The site on this target, a transposase family protein from Bacillaceae, is largely nonpolar: leucines from a helix lie alongside phenylalanines from a loop and a strand, with a few polar and charged side chains among them. A nanobody has to cover that greasy surface without stranding the polar groups. Every structure and outcome here is computed rather than measured, with changes in binding read from how a structure prediction model rates each variant's interface.

Target sequence: MTENELLQMALNLGSGWKVDYVEFNPNEKKLHIFISTVKGSTFECPTCGNQAPIYDHGRERIWRHLNFFQFETYIHGRLPRTYCSQCNGSPKTIRPNWAIERSGFSV

Starting nanobody: QVQLQESGGGLVQPGGSLRLSCAASGRTGGVLMEGWFRQAPGKGREFVASIFVVLGLIDYTDSVKGRFTISRDNAKNTMYLQMNNLKPEDTATYYCARFEVILSSGGYELHQHWGQGTQVTVSS

A model of the two together, with the target as the first chain:
Amino acid sequence: MTENELLQMALNLGSGWKVDYVEFNPNEKKLHIFISTVKGSTFECPTCGNQAPIYDHGRERIWRHLNFFQFETYIHGRLPRTYCSQCNGSPKTIRPNWAIERSGFSV
Amino acid sequence: QVQLQESGGGLVQPGGSLRLSCAASGRTGGVLMEGWFRQAPGKGREFVASIFVVLGLIDYTDSVKGRFTISRDNAKNTMYLQMNNLKPEDTATYYCARFEVILSSGGYELHQHWGQGTQVTVSS
């Protein structure tokens, strides 16, 4: 198990996400974790729940995670939109449990 | 569940040295991070040193930099804190702590564990 795989599990990101890299500044006591979608992954359509392919990605977002000891922890990523052939509708942004639109806190 | 046990505390004169150990036993998961904290009487628990094990990143609180060294023996599943040039303000109960990723029935979970503490007293 690689360190990025262990971090992916610790953050409870779910399938389809990976940790790309981490920036660490001990003087600031901040940990920045950068994630992206795994190529070829599908995600649940927000409307019907069926697995759907990625259409595109939104702007970079930053979510505040609970601290690891002294470190304020920030997750950086872009939420994908899915295009669900079952719904035959417009692309829709996924809503992962760990990404809360108003705060960025992990739950 | 993992159990953490500190050892190596004691009474030492200013300028002296001590080496603390934190041994882990019982069921363990993937170790994400380990650290040392201390609490002086009447004060809150404060961060001393940490190893982000998966990233190999080490951090210290400013007051111990250059005097304290954190290390880990993976084969023994034991973390250490070498404390040199000890000062009266280092007097405290020292605790080790660990973040682990554990596989449970509902998937992976992040758990935090603490040891019971070991007393370090620096006085003439």

Residues are numbered sequentially along each chain, not by an antibody scheme. Each round makes one swap in the parent sequence, meaning the best design up to that point.

The first round is L55→F in CDR2, where the leucine rests against target L7 and V22. The swap is predicted to strengthen binding and enters the parent sequence. The phenylalanine keeps those partners and also reaches target E3 and F24. Nearby, binder F52 trades target L7 for F24, and binder L57 picks up target F71. The larger ring probably bridges the target's helix and strand more fully.

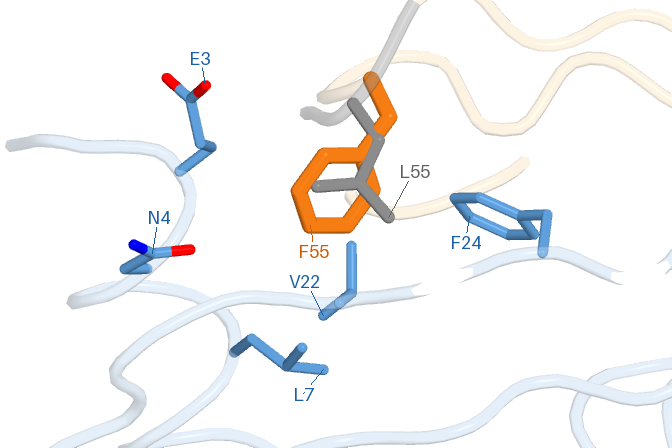
L55→F near target E3, N4, L7, V22 and F24, with the old side chain in gray, the new one in orange and target residues in blue. Each close-up shows one of several predicted models, with close polar atoms joined by dashes; the discussion ignores those that don't recur across predictions.

R98→L changes a CDR3 arginine that only grazes target F69. This variant scores below the parent sequence and is dropped. Leucine makes no more of F69, while binder F52 loses target F68 and binder L110 loses target A10. The effect may be indirect, through the shape of CDR3.

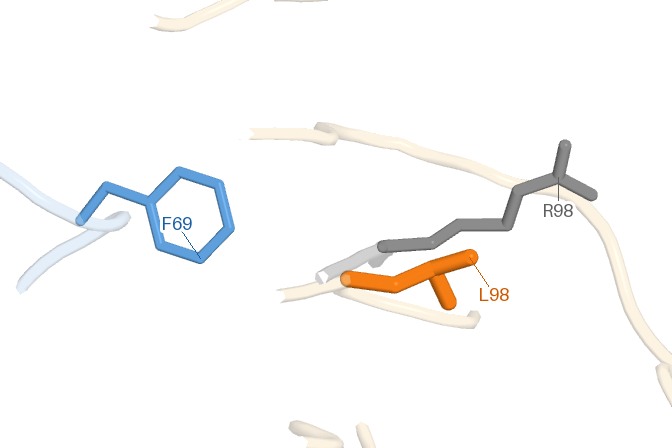
R98→L beside target F69.

D59→S replaces a CDR2 aspartate that forms a salt bridge with target K29, hydrogen-bonds to Q70 and lies against F71. Predicted binding is far weaker, so the aspartate stays. The model cannot place the variant with confidence. Serine is shorter and uncharged, and losing the charge pair likely removes an anchor for the surrounding nonpolar contacts.

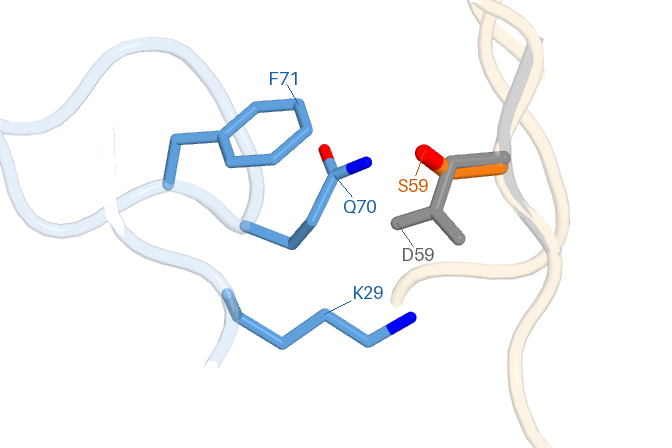
D59→S laid onto the earlier design's pose, with target K29, Q70 and F71.

Also in CDR2, V54→N alters a valine that meets target E3 and L6. The swap is computed to be unfavorable and is set aside. Asparagine gains backbone and side-chain hydrogen bonds with E3 but gives up L6; binder F52 and F55 both leave target F24, and binder L57 leaves F71. The new bonds, which must compete with water, apparently do not repay the lost packing.

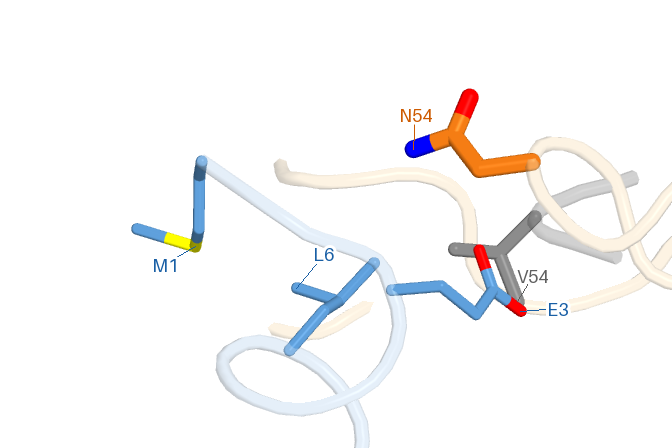
V54→N with target M1, E3 and L6.

F52→M takes a CDR2 ring that sits among target F24, L31, F68 and F71. The variant is predicted to bind worse, and F52 remains. Methionine only brushes L31, and binder F55 and L57 lose target F24 and F71, respectively. A flexible chain seems a poor substitute for a broad, rigid ring in this aromatic cluster.

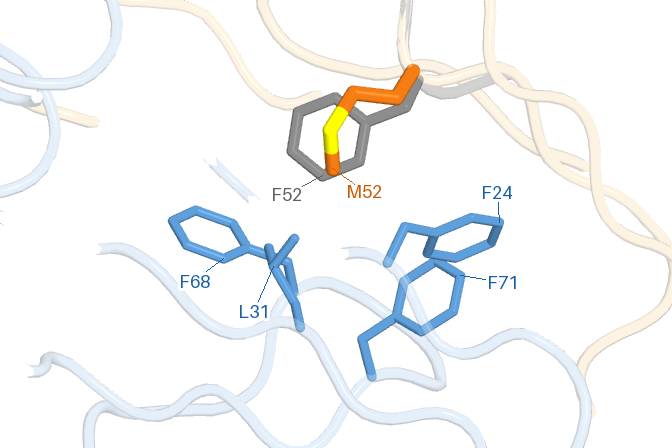
F52→M among target F24, L31, F68 and F71.

F52→R puts arginine in place of the same ring, amid the same target residues. This is expected to reduce affinity sharply and is not kept. No reliable pose emerges. Beyond removing the ring, the swap would probably bury a positive charge among nonpolar side chains.

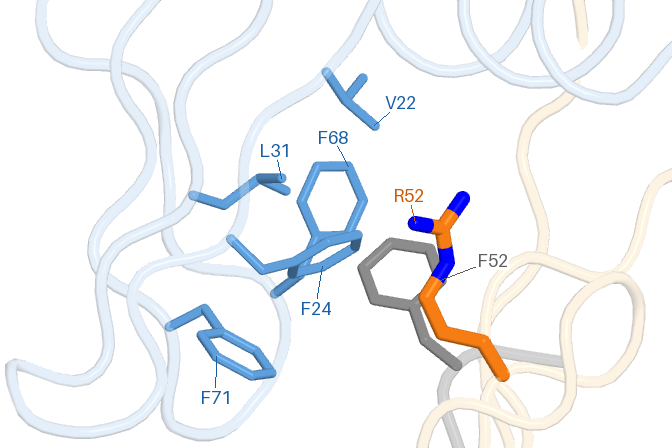
F52→R superimposed on the earlier design's pose, with target V22, F24, L31, F68 and F71.

L57→M changes a CDR2 leucine lying against target F24 and F71. It scores above the parent sequence and is carried forward alongside F55. Methionine touches the same residues, so no new partner explains the gain. Its unbranched, sulfur-containing chain may simply settle better against the rings.

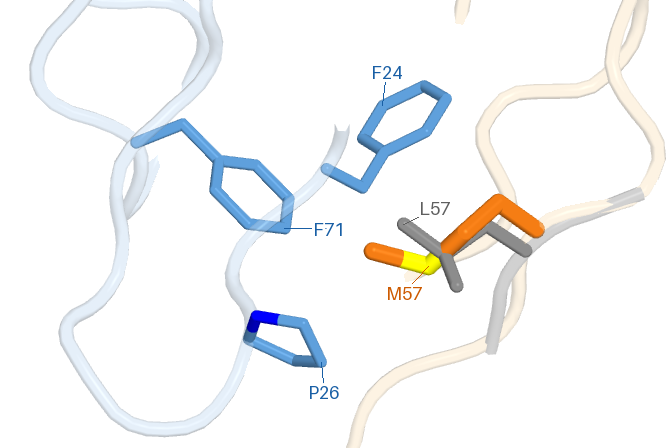
L57→M next to target F24, P26 and F71.

F55→T revisits the position that now spans target E3, L7, V22 and F24. The model predicts much worse binding, and the parent sequence keeps F55. Threonine retains only a glancing contact with E3, while binder F52 loses target F68 and binder V54 loses L6. The predicted order of phenylalanine, then leucine, then threonine suggests that this position rewards nonpolar bulk.

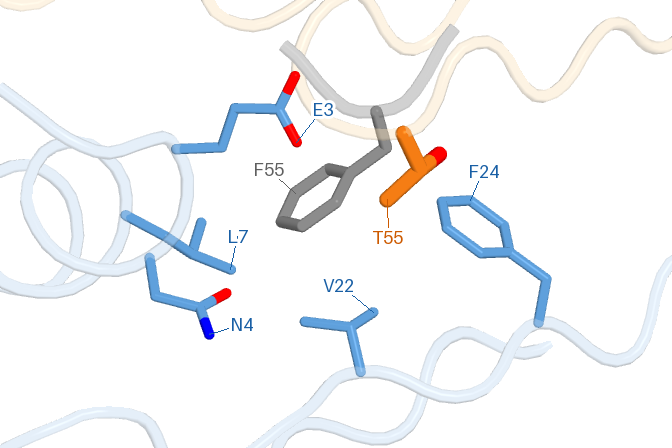
F55→T with target E3, N4, L7, V22 and F24.

In CDR1, E34→Y replaces a glutamate at the very fringe of target F69. The swap is computed to be strongly unfavorable and is discarded. Tyrosine is no more engaged with F69, but CDR2 contacts shift: binder F52 exchanges target F24 and F68 for L7, and binder V54 exchanges L6 for L7 and V22. The bulky ring may displace its neighbors from their preferred seats.

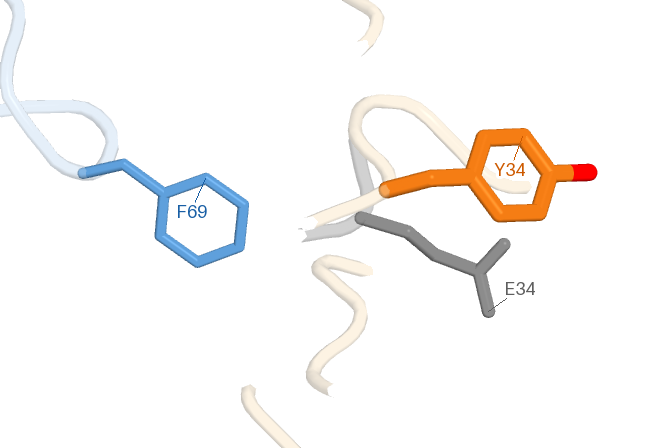
E34→Y beside target F69.

L32→Y enlarges a CDR1 leucine nestled against target L6, L7 and F68. Predicted affinity falls steeply, so leucine is retained. The model finds no convincing arrangement of the complex. The space between the target's helix and F68 is plausibly fitted to leucine and too tight for a ring carrying a hydroxyl.

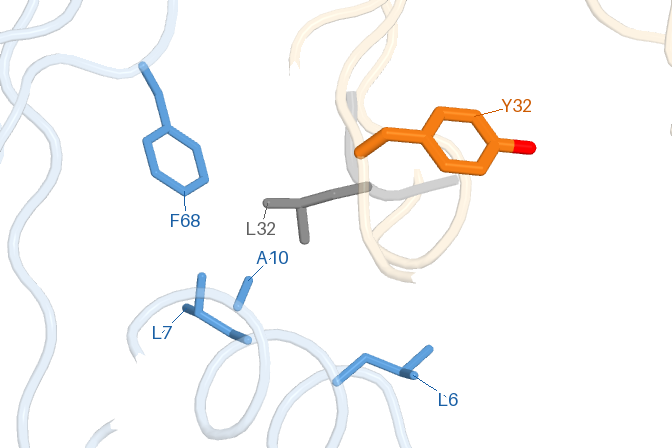
L32→Y among target L6, L7, A10 and F68.

S50→M changes a CDR2 serine that hydrogen-bonds to target Q70. The variant scores far below the parent sequence and goes no further. Its pose is too uncertain to read contacts from. Methionine cannot supply the hydroxyl's hydrogen bond, and its extra length probably crowds the target loop.

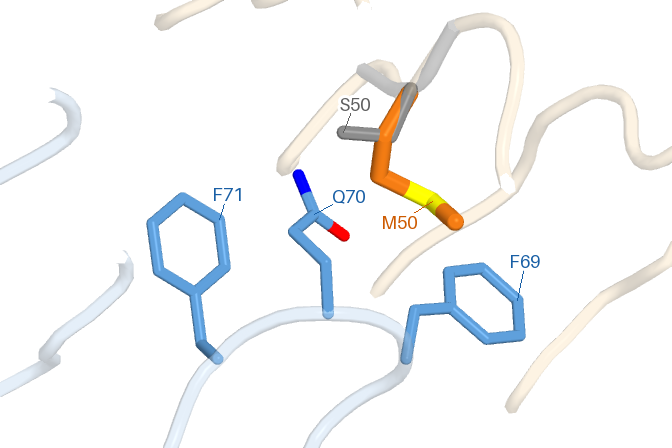
S50→M overlaid on the earlier design's pose, with target F69, Q70 and F71.

G30→N adds a side chain to a CDR1 glycine that scarcely reaches target L6. The swap is expected to enhance affinity and joins F55 and M57 in the parent sequence. Asparagine now lies against L6. It likely extends coverage of the helix at a spot open enough to leave its amide in water, though a change in loop shape could also contribute.

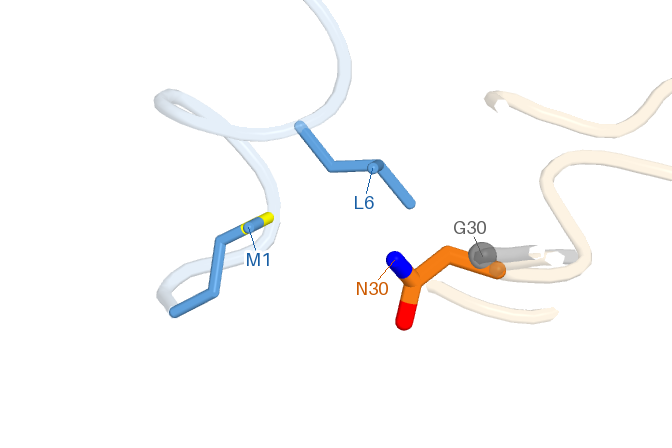
G30→N near target M1 and L6.

L32→A shortens the CDR1 leucine, which in the current parent sequence contacts target L6 and F68. This is predicted to weaken binding greatly, and L32 stays. As with tyrosine, the model gives no trustworthy pose. Alanine would presumably leave a cavity, and the two results together suggest a site that needs a side chain of about leucine's size.

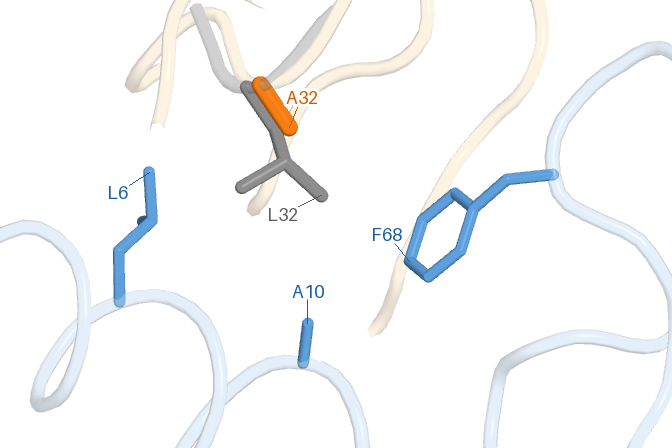
L32→A with target L6, A10 and F68.

S50→L tries a branched side chain in place of the serine bonded to target Q70. It is predicted to bind far worse and is not adopted. Leucine reaches target F69 and binder D59 gains target F24, but the Q70 bond from position 50 is gone. Binder F52 also loses target F24 and F68, and binder F55 loses F24. Both leucine and methionine point to a need for something small and polar here, although neither separates size from hydrogen bonding.

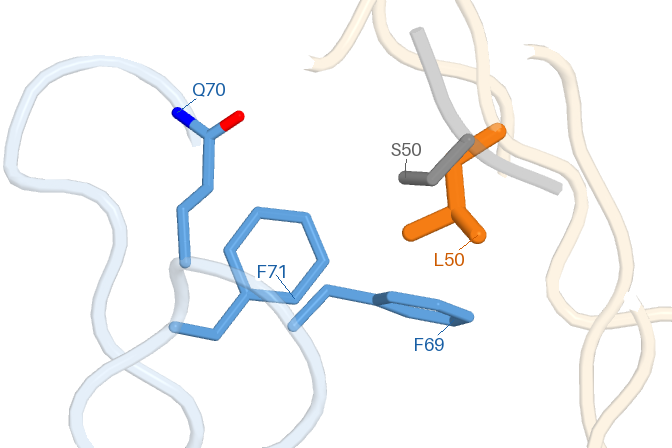
S50→L beside target F69, Q70 and F71.

L110→I swaps one isomer for another in CDR3, where the leucine contacts target A10 and F68. The computed result is strongly unfavorable, leaving the parent sequence unchanged. Isoleucine has the same partners, so the contacts do not account for the drop. Branching closer to the backbone may strain the loop or spoil a close fit.

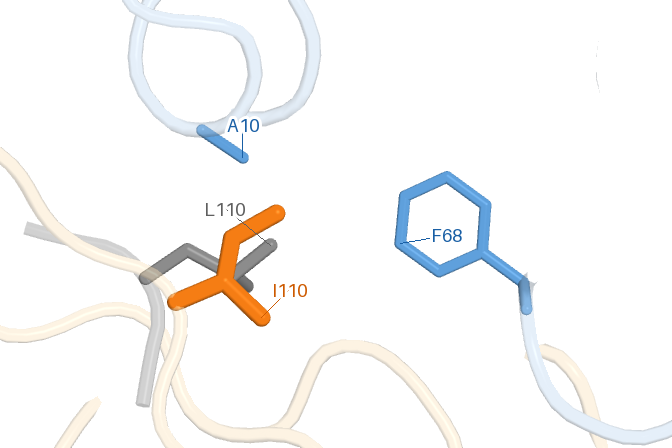
L110→I against target A10 and F68.

F52→L places an aliphatic side chain where the CDR2 ring now meets target F24, L31 and F68. This variant scores well below the parent sequence, by a large margin, and is dropped. Leucine makes only marginal contact with F24, and added packing between binder D59 and target K29 does not compensate. Taken with methionine and arginine, the result implies that the ring's size and flat shape matter, beyond nonpolar character alone.

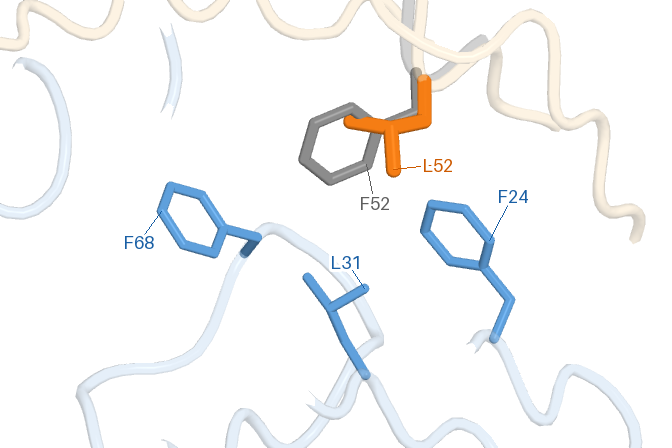
F52→L with target F24, L31 and F68.

The best design overall carries L55→F, L57→M and G30→N. It is predicted to bind far better than the starting nanobody, and its modelled interface is confident.

Final nanobody: QVQLQESGGGLVQPGGSLRLSCAASGRTGNVLMEGWFRQAPGKGREFVASIFVVFGMIDYTDSVKGRFTISRDNAKNTMYLQMNNLKPEDTATYYCARFEVILSSGGYELHQHWGQGTQVTVSS

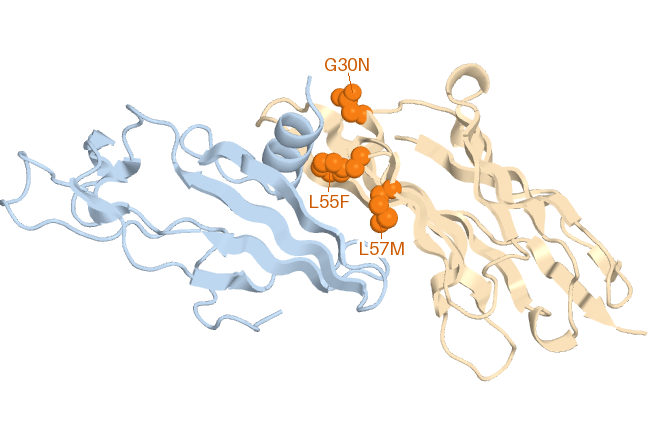
The whole final complex, with the target in pale blue, the binder in pale orange and the side chains that differ from the start as orange spheres.

For this target, the predictions favor a closely fitted nonpolar face with specific polar anchors. In CDR2, they favor aromatic rings at binder 52, against target F24, L31 and F68, and at 55, reaching from target E3 and L7 to V22 and F24. Valine is preferred to asparagine at 54, and methionine to leucine at 57. Leucine suits binder 32 and 110, which flank target F68, while asparagine at 30 adds cover for target L6. Binder M33, F37, A97 and F99 also pack around target F69, and V101 and Y108 meet the helix, but these positions are untested.

On the polar side, the predictions favor a small hydrogen-bonding residue at binder 50 for target Q70, and an aspartate at 59 for target K29 and Q70. They disfavor bulk at 50, charge or loss of the ring at 52, a small polar residue at 55, and a much larger or smaller side chain at 32. They also argue against trading packing for hydrogen bonds to target E3, and against treating isoleucine at 110 as equivalent to leucine. Binder E34 and R98 are best left in place on this evidence, since the swap tried at each lowers predicted binding even though they hardly contact the target.